Substitutions in a nanobody against a SnoaL-like protein

A phenylalanine on a helix, with a methionine and alanines nearby, marks the site studied on the target, a bacterial SnoaL-like domain-containing protein. All structures here are modeled, and every effect on binding is a prediction drawn from them, not a measurement.

Target sequence: MALDPQAIERMSADYTEAWNSGDPAKVASFYAPDAGIVINKGDPHMGTAAMQAMVAGFYAAVPDLELTCDGVLVAGDHAVFQWTFTGHDTETKNPLRVSGWEEWDLGPDLKVKASRGWFDAEDYARQIAGE

Starting nanobody: EVQLVESGGGLVQPGRSLTLSCAASGFTFDVYPLGWYRQAPGKQRELVALIEGSSTNYADSVKGRFTISRDNAKNSIYLQMNSLRPEDTALYYCAKLYAFGFDADNSKYLYWGQGTQVTVSS

Predicted structure:
Amino acid sequence: MALDPQAIERMSADYTEAWNSGDPAKVASFYAPDAGIVINKGDPHMGTAAMQAMVAGFYAAVPDLELTCDGVLVAGDHAVFQWTFTGHDTETKNPLRVSGWEEWDLGPDLKVKASRGWFDAEDYARQIAGE
Amino acid sequence: EVQLVESGGGLVQPGRSLTLSCAASGFTFDVYPLGWYRQAPGKQRELVALIEGSSTNYADSVKGRFTISRDNAKNSIYLQMNSLRPEDTALYYCAKLYAFGFDADNSKYLYWGQGTQVTVSS
């Protein structure tokens, strides 16, 4: 089923604002209640509670996290949300600028049914260390 | 400063059990992936068990025998090691990943403790 690309673009902007609100519950609300995310090669974070914990983990690691939507690519009910976040690592205090994406399977209500996130973990680790 | 202090290692006979403990400080304990790694003499450090949020993951060689657990009130993780074998002999390290999304098999992304020795021999 093809979804309206402009609606997906509006949802993506709202998702970005949710991340920038600092509220894990607002971010999790974009996912269906039984949906989840896989980040890089990690285990899935399934369901609303796990989603909120994952988001809270990013806020704890990067307290001044700011997310920008770089673009959205739409293919029917499938989309790729392209992002960049900035901030500082809470432990090393080094500045961060990390780009990546979330690949979404979307339902007709525009809730995310599954998400596969990806970013360059080696680059992120180098930035944490100040390299 | 991240600090990870392992304890509970020792000499045990094959088939016996041992519990390792790791006390953590210097970071928000319950939001980072934490785990156990081991290094036998002359070998590379390898993942044994990882706890990430509510998920656990184990190396194939220890599945069914080892259990990782977490006590947030004590800022500690544990490794219950049952049915120990001589090939489990190693220096066991507690570790913390930099954040979510890092490859747990890549030691560059980890803070390490000093390790606790486990020796399994008849």

Numbering is sequential along each chain and follows no antibody scheme. At the start, the binder's CDR3 loop meets that phenylalanine, target F58, and the target helix around A125, while CDR1 lies against target A60 and A61. Each step alters the best design so far and is compared with it.

Step 1. F100I replaces a CDR3 phenylalanine that rests on target H45, A53, M54 and F58. The predicted effect on binding is favorable, and the substitution is kept. The isoleucine meets target M54, G57 and F58, and binder E52 gains a hydrogen bond to target H45. A smaller hydrophobic side chain may fit this patch while leaving the histidine free for a polar partner.

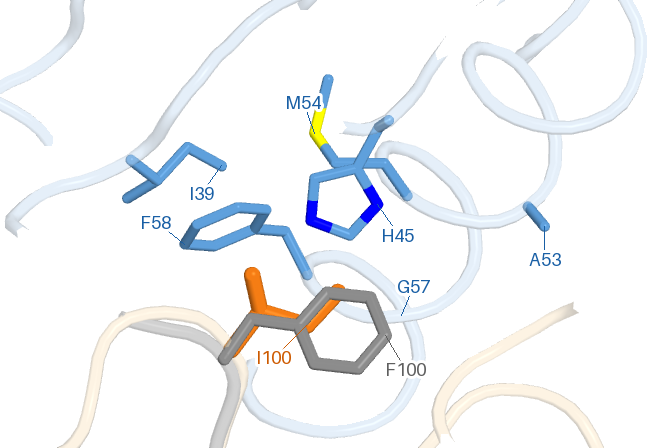
F100I near target H45, M54 and F58, with the old side chain gray, the new one orange and target residues blue. The close-ups each come from a single predicted structure, whose polar contacts are dashed; some don't hold up in repeat predictions, and the text doesn't count them.

Step 2. G26Y/Y98M changes a CDR1 glycine that grazes target E91 and a CDR3 tyrosine lying against target I128. With this pair, binding would probably be severely compromised. The variant has no reliable modeled placement, so contacts cannot show which substitution is responsible.

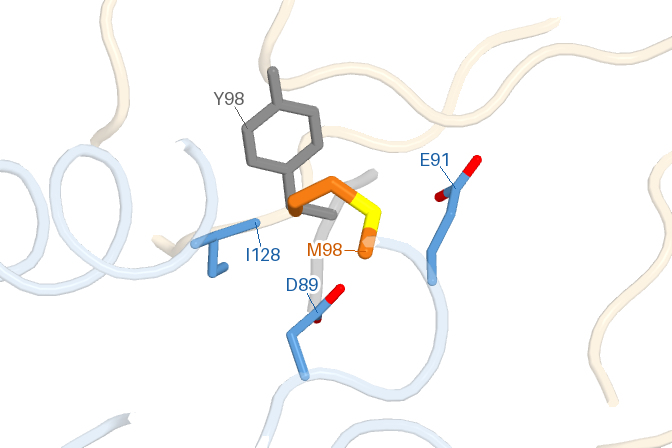
Y98M beside target D89, E91 and I128.

Step 3. I100M/G101K alters the isoleucine on target M54, G57 and F58, and the adjacent glycine, whose backbone hydrogen-bonds to target N40. The sequence containing both is predicted to bind far more loosely, and its position on the target is uncertain. A lysine may crowd the backbone's approach to the target, although the methionine could also contribute.

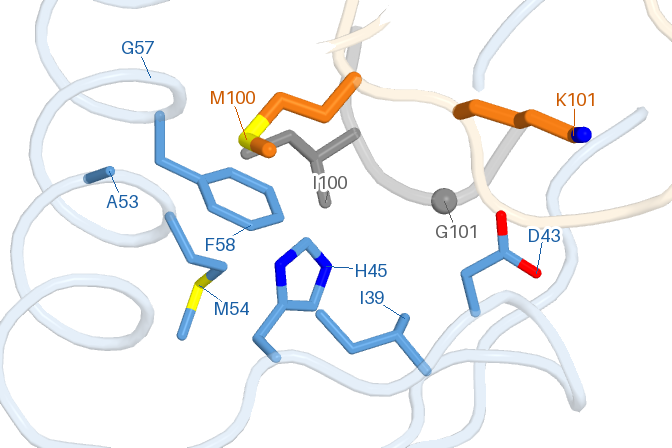
I100M/G101K among target I39, D43, H45 and F58.

Step 4. Y98P replaces the CDR3 tyrosine that contacts target I128. It is a predicted upgrade to binding and is carried forward. The proline sits on target A125, and CDR1 contacts shift: binder T28 and Y32 engage target E91, while binder V31 trades target A56 and G57 for A61. Proline restricts the backbone and may hold CDR3 in a suitable shape.

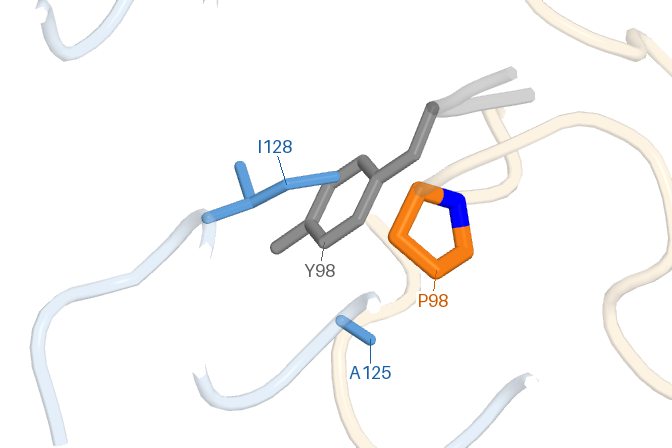
Y98P beside target A125 and I128.

Step 5. Y32F/G101L changes the CDR1 tyrosine resting on target E91 and the glycine bonded to target N40. The computed effect is strongly unfavorable, and no dependable binding arrangement emerges. As in step 3, a side chain at binder position 101 may obstruct the loop, but the missing tyrosine hydroxyl could matter too.

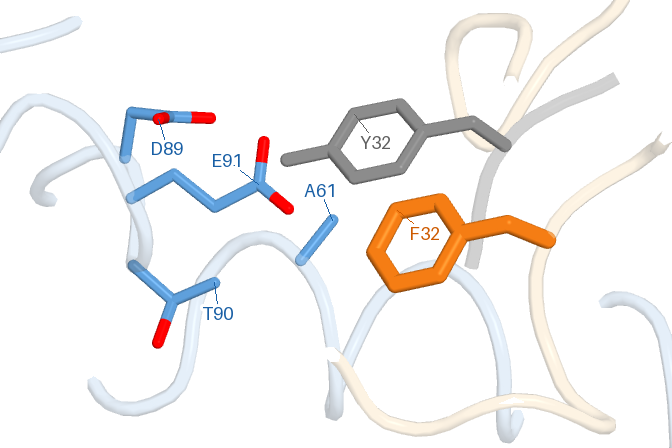
Y32F near target A61, T90 and E91.

Step 6. K108H replaces a CDR3 lysine that forms a salt bridge with target E122. If it were adopted, binding would probably be compromised. Histidine still hydrogen-bonds to the glutamate, but it is mostly uncharged at neutral pH, so weaker electrostatic attraction is the likely cost.

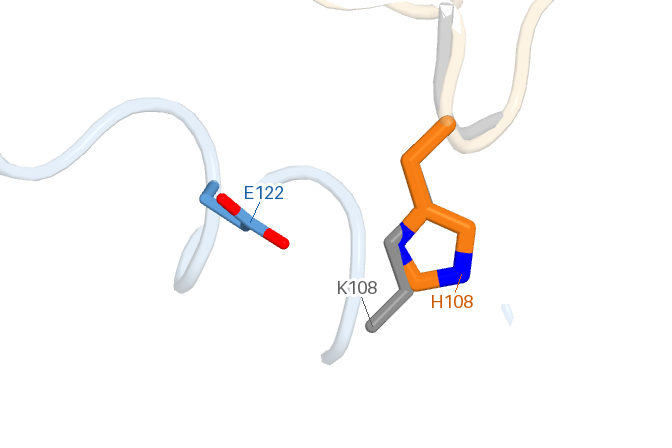
K108H beside target E122.

Step 7. Y32H/Y109R changes the CDR1 tyrosine on target E91 and a CDR3 tyrosine that lies along target A125, R126, A129 and E131, hydrogen-bonding to the last. This sequence is expected to bind much more loosely. The model cannot place it with confidence, and the loss of either tyrosine's packing could be the cause.

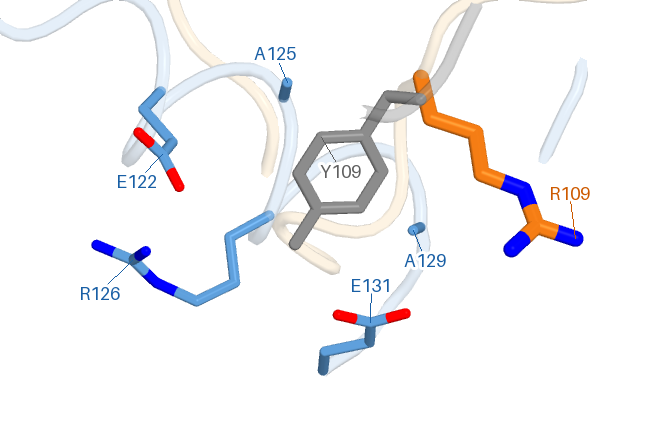
Y109R, laid onto the earlier design's pose, near target A125, R126 and E131.

Step 8. Y32W/N106Y replaces the tyrosine on target E91 and a CDR3 asparagine hydrogen-bonded to target E122. The pair amounts to a large downgrade in modeled binding. The tryptophan reaches target A61, T90 and E91, but the new tyrosine finds no lasting partner, and binder T28 loses its backbone hydrogen bond to target E91. Lost polar bonds may outweigh the added packing, though neither substitution is isolated.

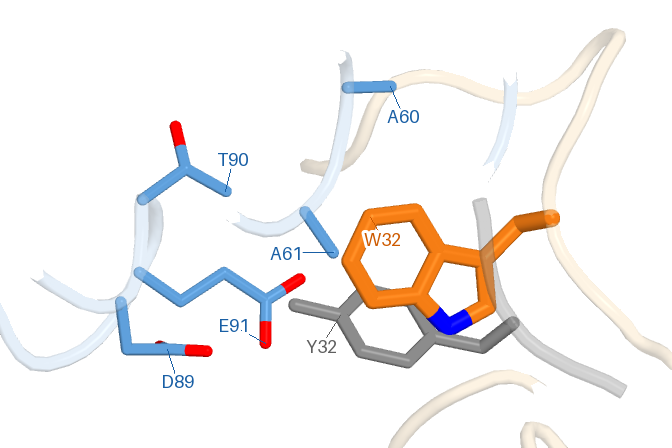
Y32W among target A61, T90 and E91.

Step 9. I100W/G101T changes the isoleucine, now against target I39, G57 and F58, and the glycine bonded to target N40. The prediction is strongly unfavorable, with no trustworthy bound structure. Both substitutions add bulk where CDR3 approaches the target closely, so either could cause crowding.

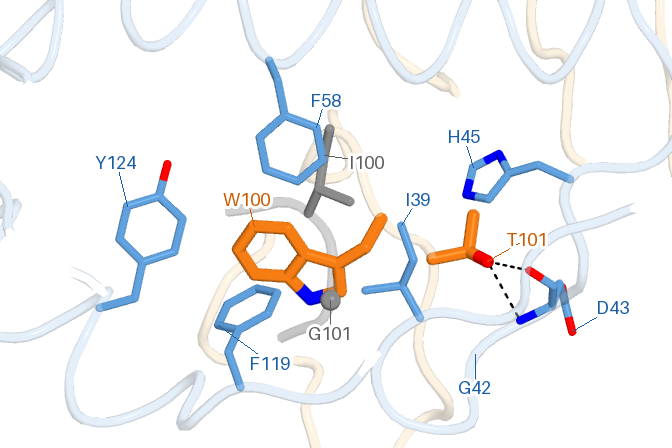
I100W/G101T near target I39, H45, F58 and F119.

Step 10. P98E replaces the CDR3 proline that touches target A125. With glutamate here, binding would probably be greatly weakened. The modeled complex is too uncertain to assign contacts. A charged side chain may suit this spot poorly, since both proline and the original tyrosine meet nonpolar target residues.

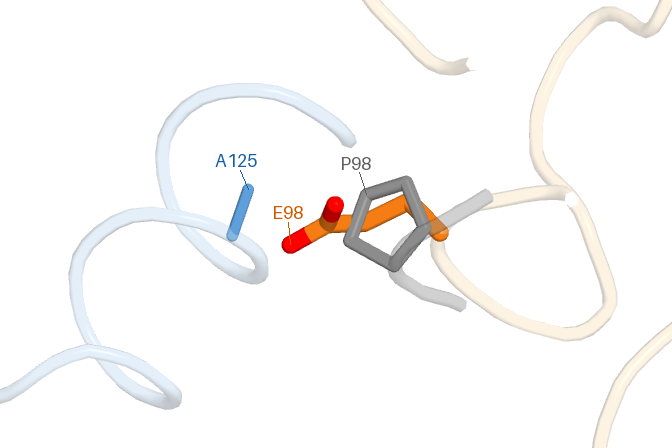
P98E beside target A125.

Step 11. I100W alone changes the isoleucine on target I39, G57 and F58. The resulting sequence is predicted to bind far more loosely and settles into no convincing position. Tryptophan is probably too large for this patch, which could account for step 9 without any contribution from G101T.

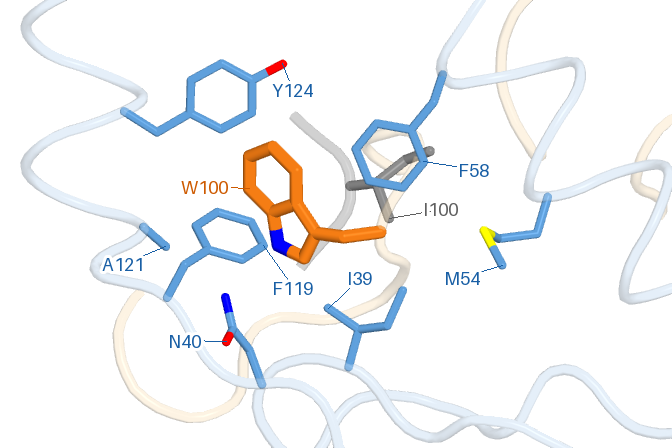
I100W among target I39, M54, F58 and Y124.

Step 12. V31I/N57K changes a CDR1 valine on target A60 and A61 and a CDR2 asparagine against target D43. The pair is a computed upgrade to binding, and both substitutions are kept. The new residues retain those partners, and binder E52 picks up a hydrogen bond to target H45 again. Isoleucine may cover the alanines better, and lysine may be attracted to the aspartate, although no salt bridge appears. Neither can be credited alone.

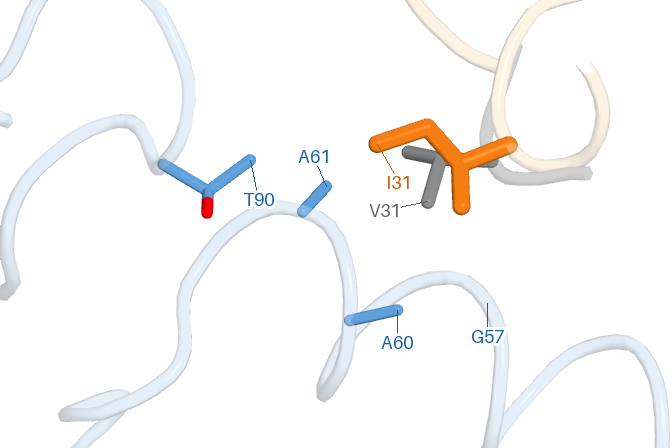
V31I near target G57, A60 and A61.

Step 13. I100F restores the starting residue in place of the isoleucine that contacts target I39 and F58. The predicted effect is unfavorable. The ring meets target H45, M54 and F58 but not I39. In agreement with step 1, the patch appears to accommodate a branched aliphatic side chain better than a flat ring.

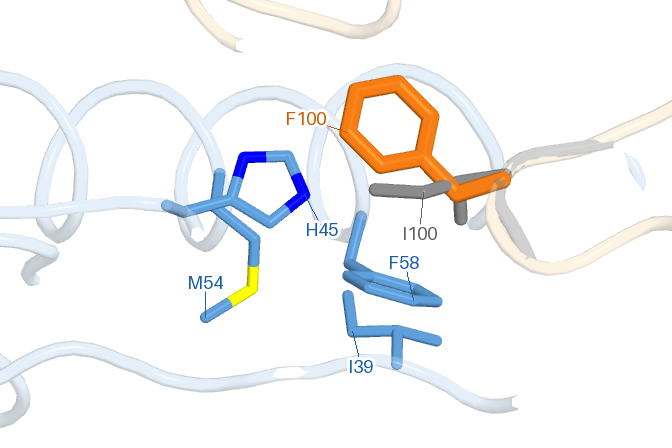
I100F among target I39, H45, M54 and F58.

Step 14. Y32F alone removes the hydroxyl from the tyrosine on target E91. If this substitution were kept, binding would probably suffer. The ring stays on target E91, which gains a salt bridge to binder K96, but binder T28, E52 and S55 lose hydrogen bonds to target E91, H45 and D43, respectively. The hydroxyl may help position the binder indirectly. The larger loss in step 5 suggests an added cost from G101L, although the parent designs differ.

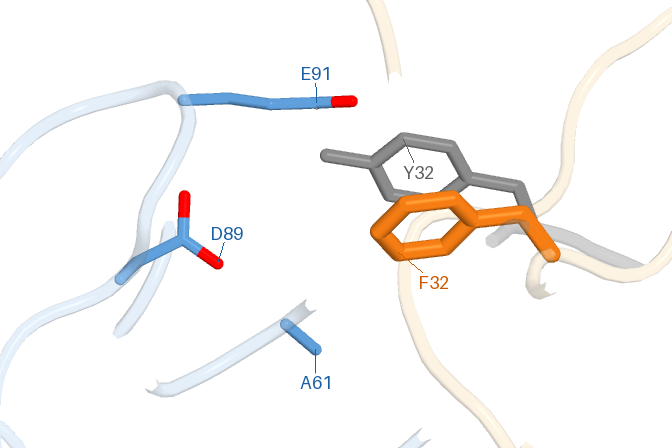
Y32F beside target A61, D89 and E91.

Step 15. Y109K replaces the tyrosine that lies on target A125, R126 and E131 and hydrogen-bonds to that glutamate. The lysine variant is expected to bind much more loosely. It forms a salt bridge with target E131, but the ring's packing disappears, along with CDR2 hydrogen bonds to target D43, P44 and H45. A charge pair apparently cannot replace a ring laid against the helix.

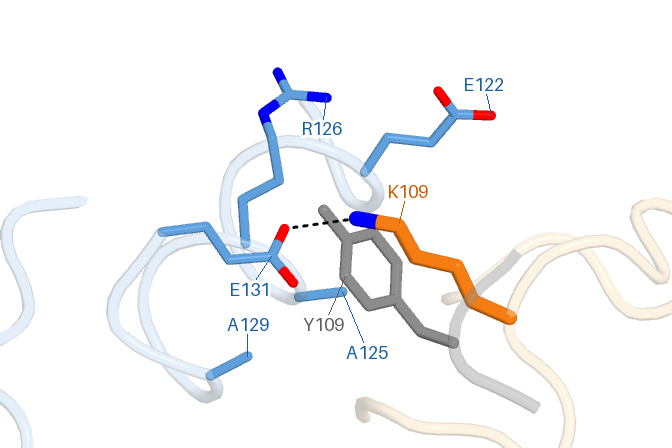
Y109K near target A125, R126 and E131.

Step 16. Y109T replaces the same tyrosine on target A125, R126 and E131. It registers as a large downgrade in predicted binding. Threonine makes no persistent contact, and the same CDR2 hydrogen bonds are lost, while binder A99 and F102 gain some packing. The side chain is probably too short to span this surface.

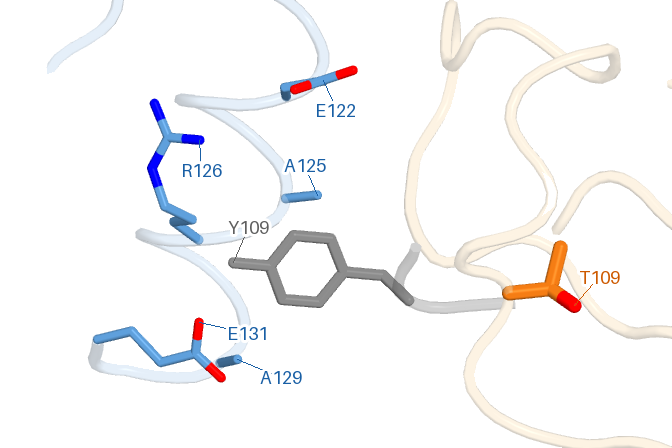
Y109T near target A125, R126 and E131.

The best design overall is that of step 12, carrying V31I/N57K/Y98P/F100I. Its predicted binding is far better than that of the starting nanobody, and its interface is modeled with confidence.

Final sequence: EVQLVESGGGLVQPGRSLTLSCAASGFTFDIYPLGWYRQAPGKQRELVALIEGSSTKYADSVKGRFTISRDNAKNSIYLQMNSLRPEDTALYYCAKLPAIGFDADNSKYLYWGQGTQVTVSS

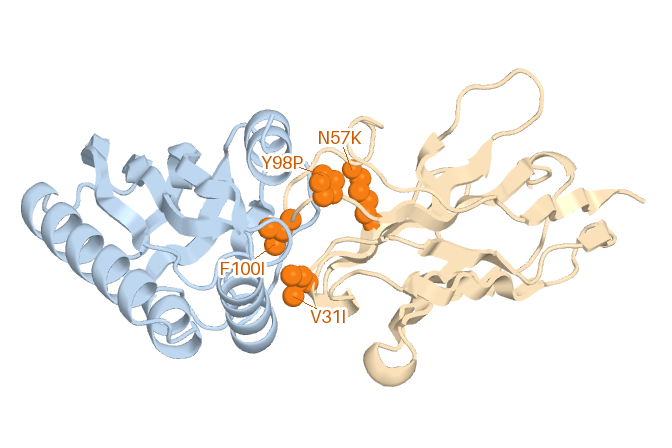
The final complex, with the target pale blue, the binder pale orange and the V31I/N57K/Y98P/F100I side chains as orange spheres.

Against this target, the predictions favor an interface centered on CDR3. Binder position 100 does best with a medium-sized, branched hydrophobic residue against target I39 and F58: isoleucine ranks above phenylalanine and far above tryptophan. Proline is preferred at binder position 98, on target A125, and tyrosine at 109, where it both packs against the helix and hydrogen-bonds to target E131. Lysine at binder position 108 supplies a charge for target E122. Binder G101 and N106, bonded to target N40 and E122 respectively, appear worth retaining, although each is changed only in pairs.

In the other loops, the predictions favor binder Y32, with its hydroxyl, against target E91, and binder I31 together with K57, facing target A60 and A61 and target D43 respectively. Hydrogen bonds from binder E52 and S55 to the target loop from D43 to H45 accompany the best design but are not tested directly. The changes to avoid, by these predictions, are added bulk at binder position 100 and probably 101, glutamate at 98, histidine at 108, and exchanging the ring at 109 for a charged or short side chain.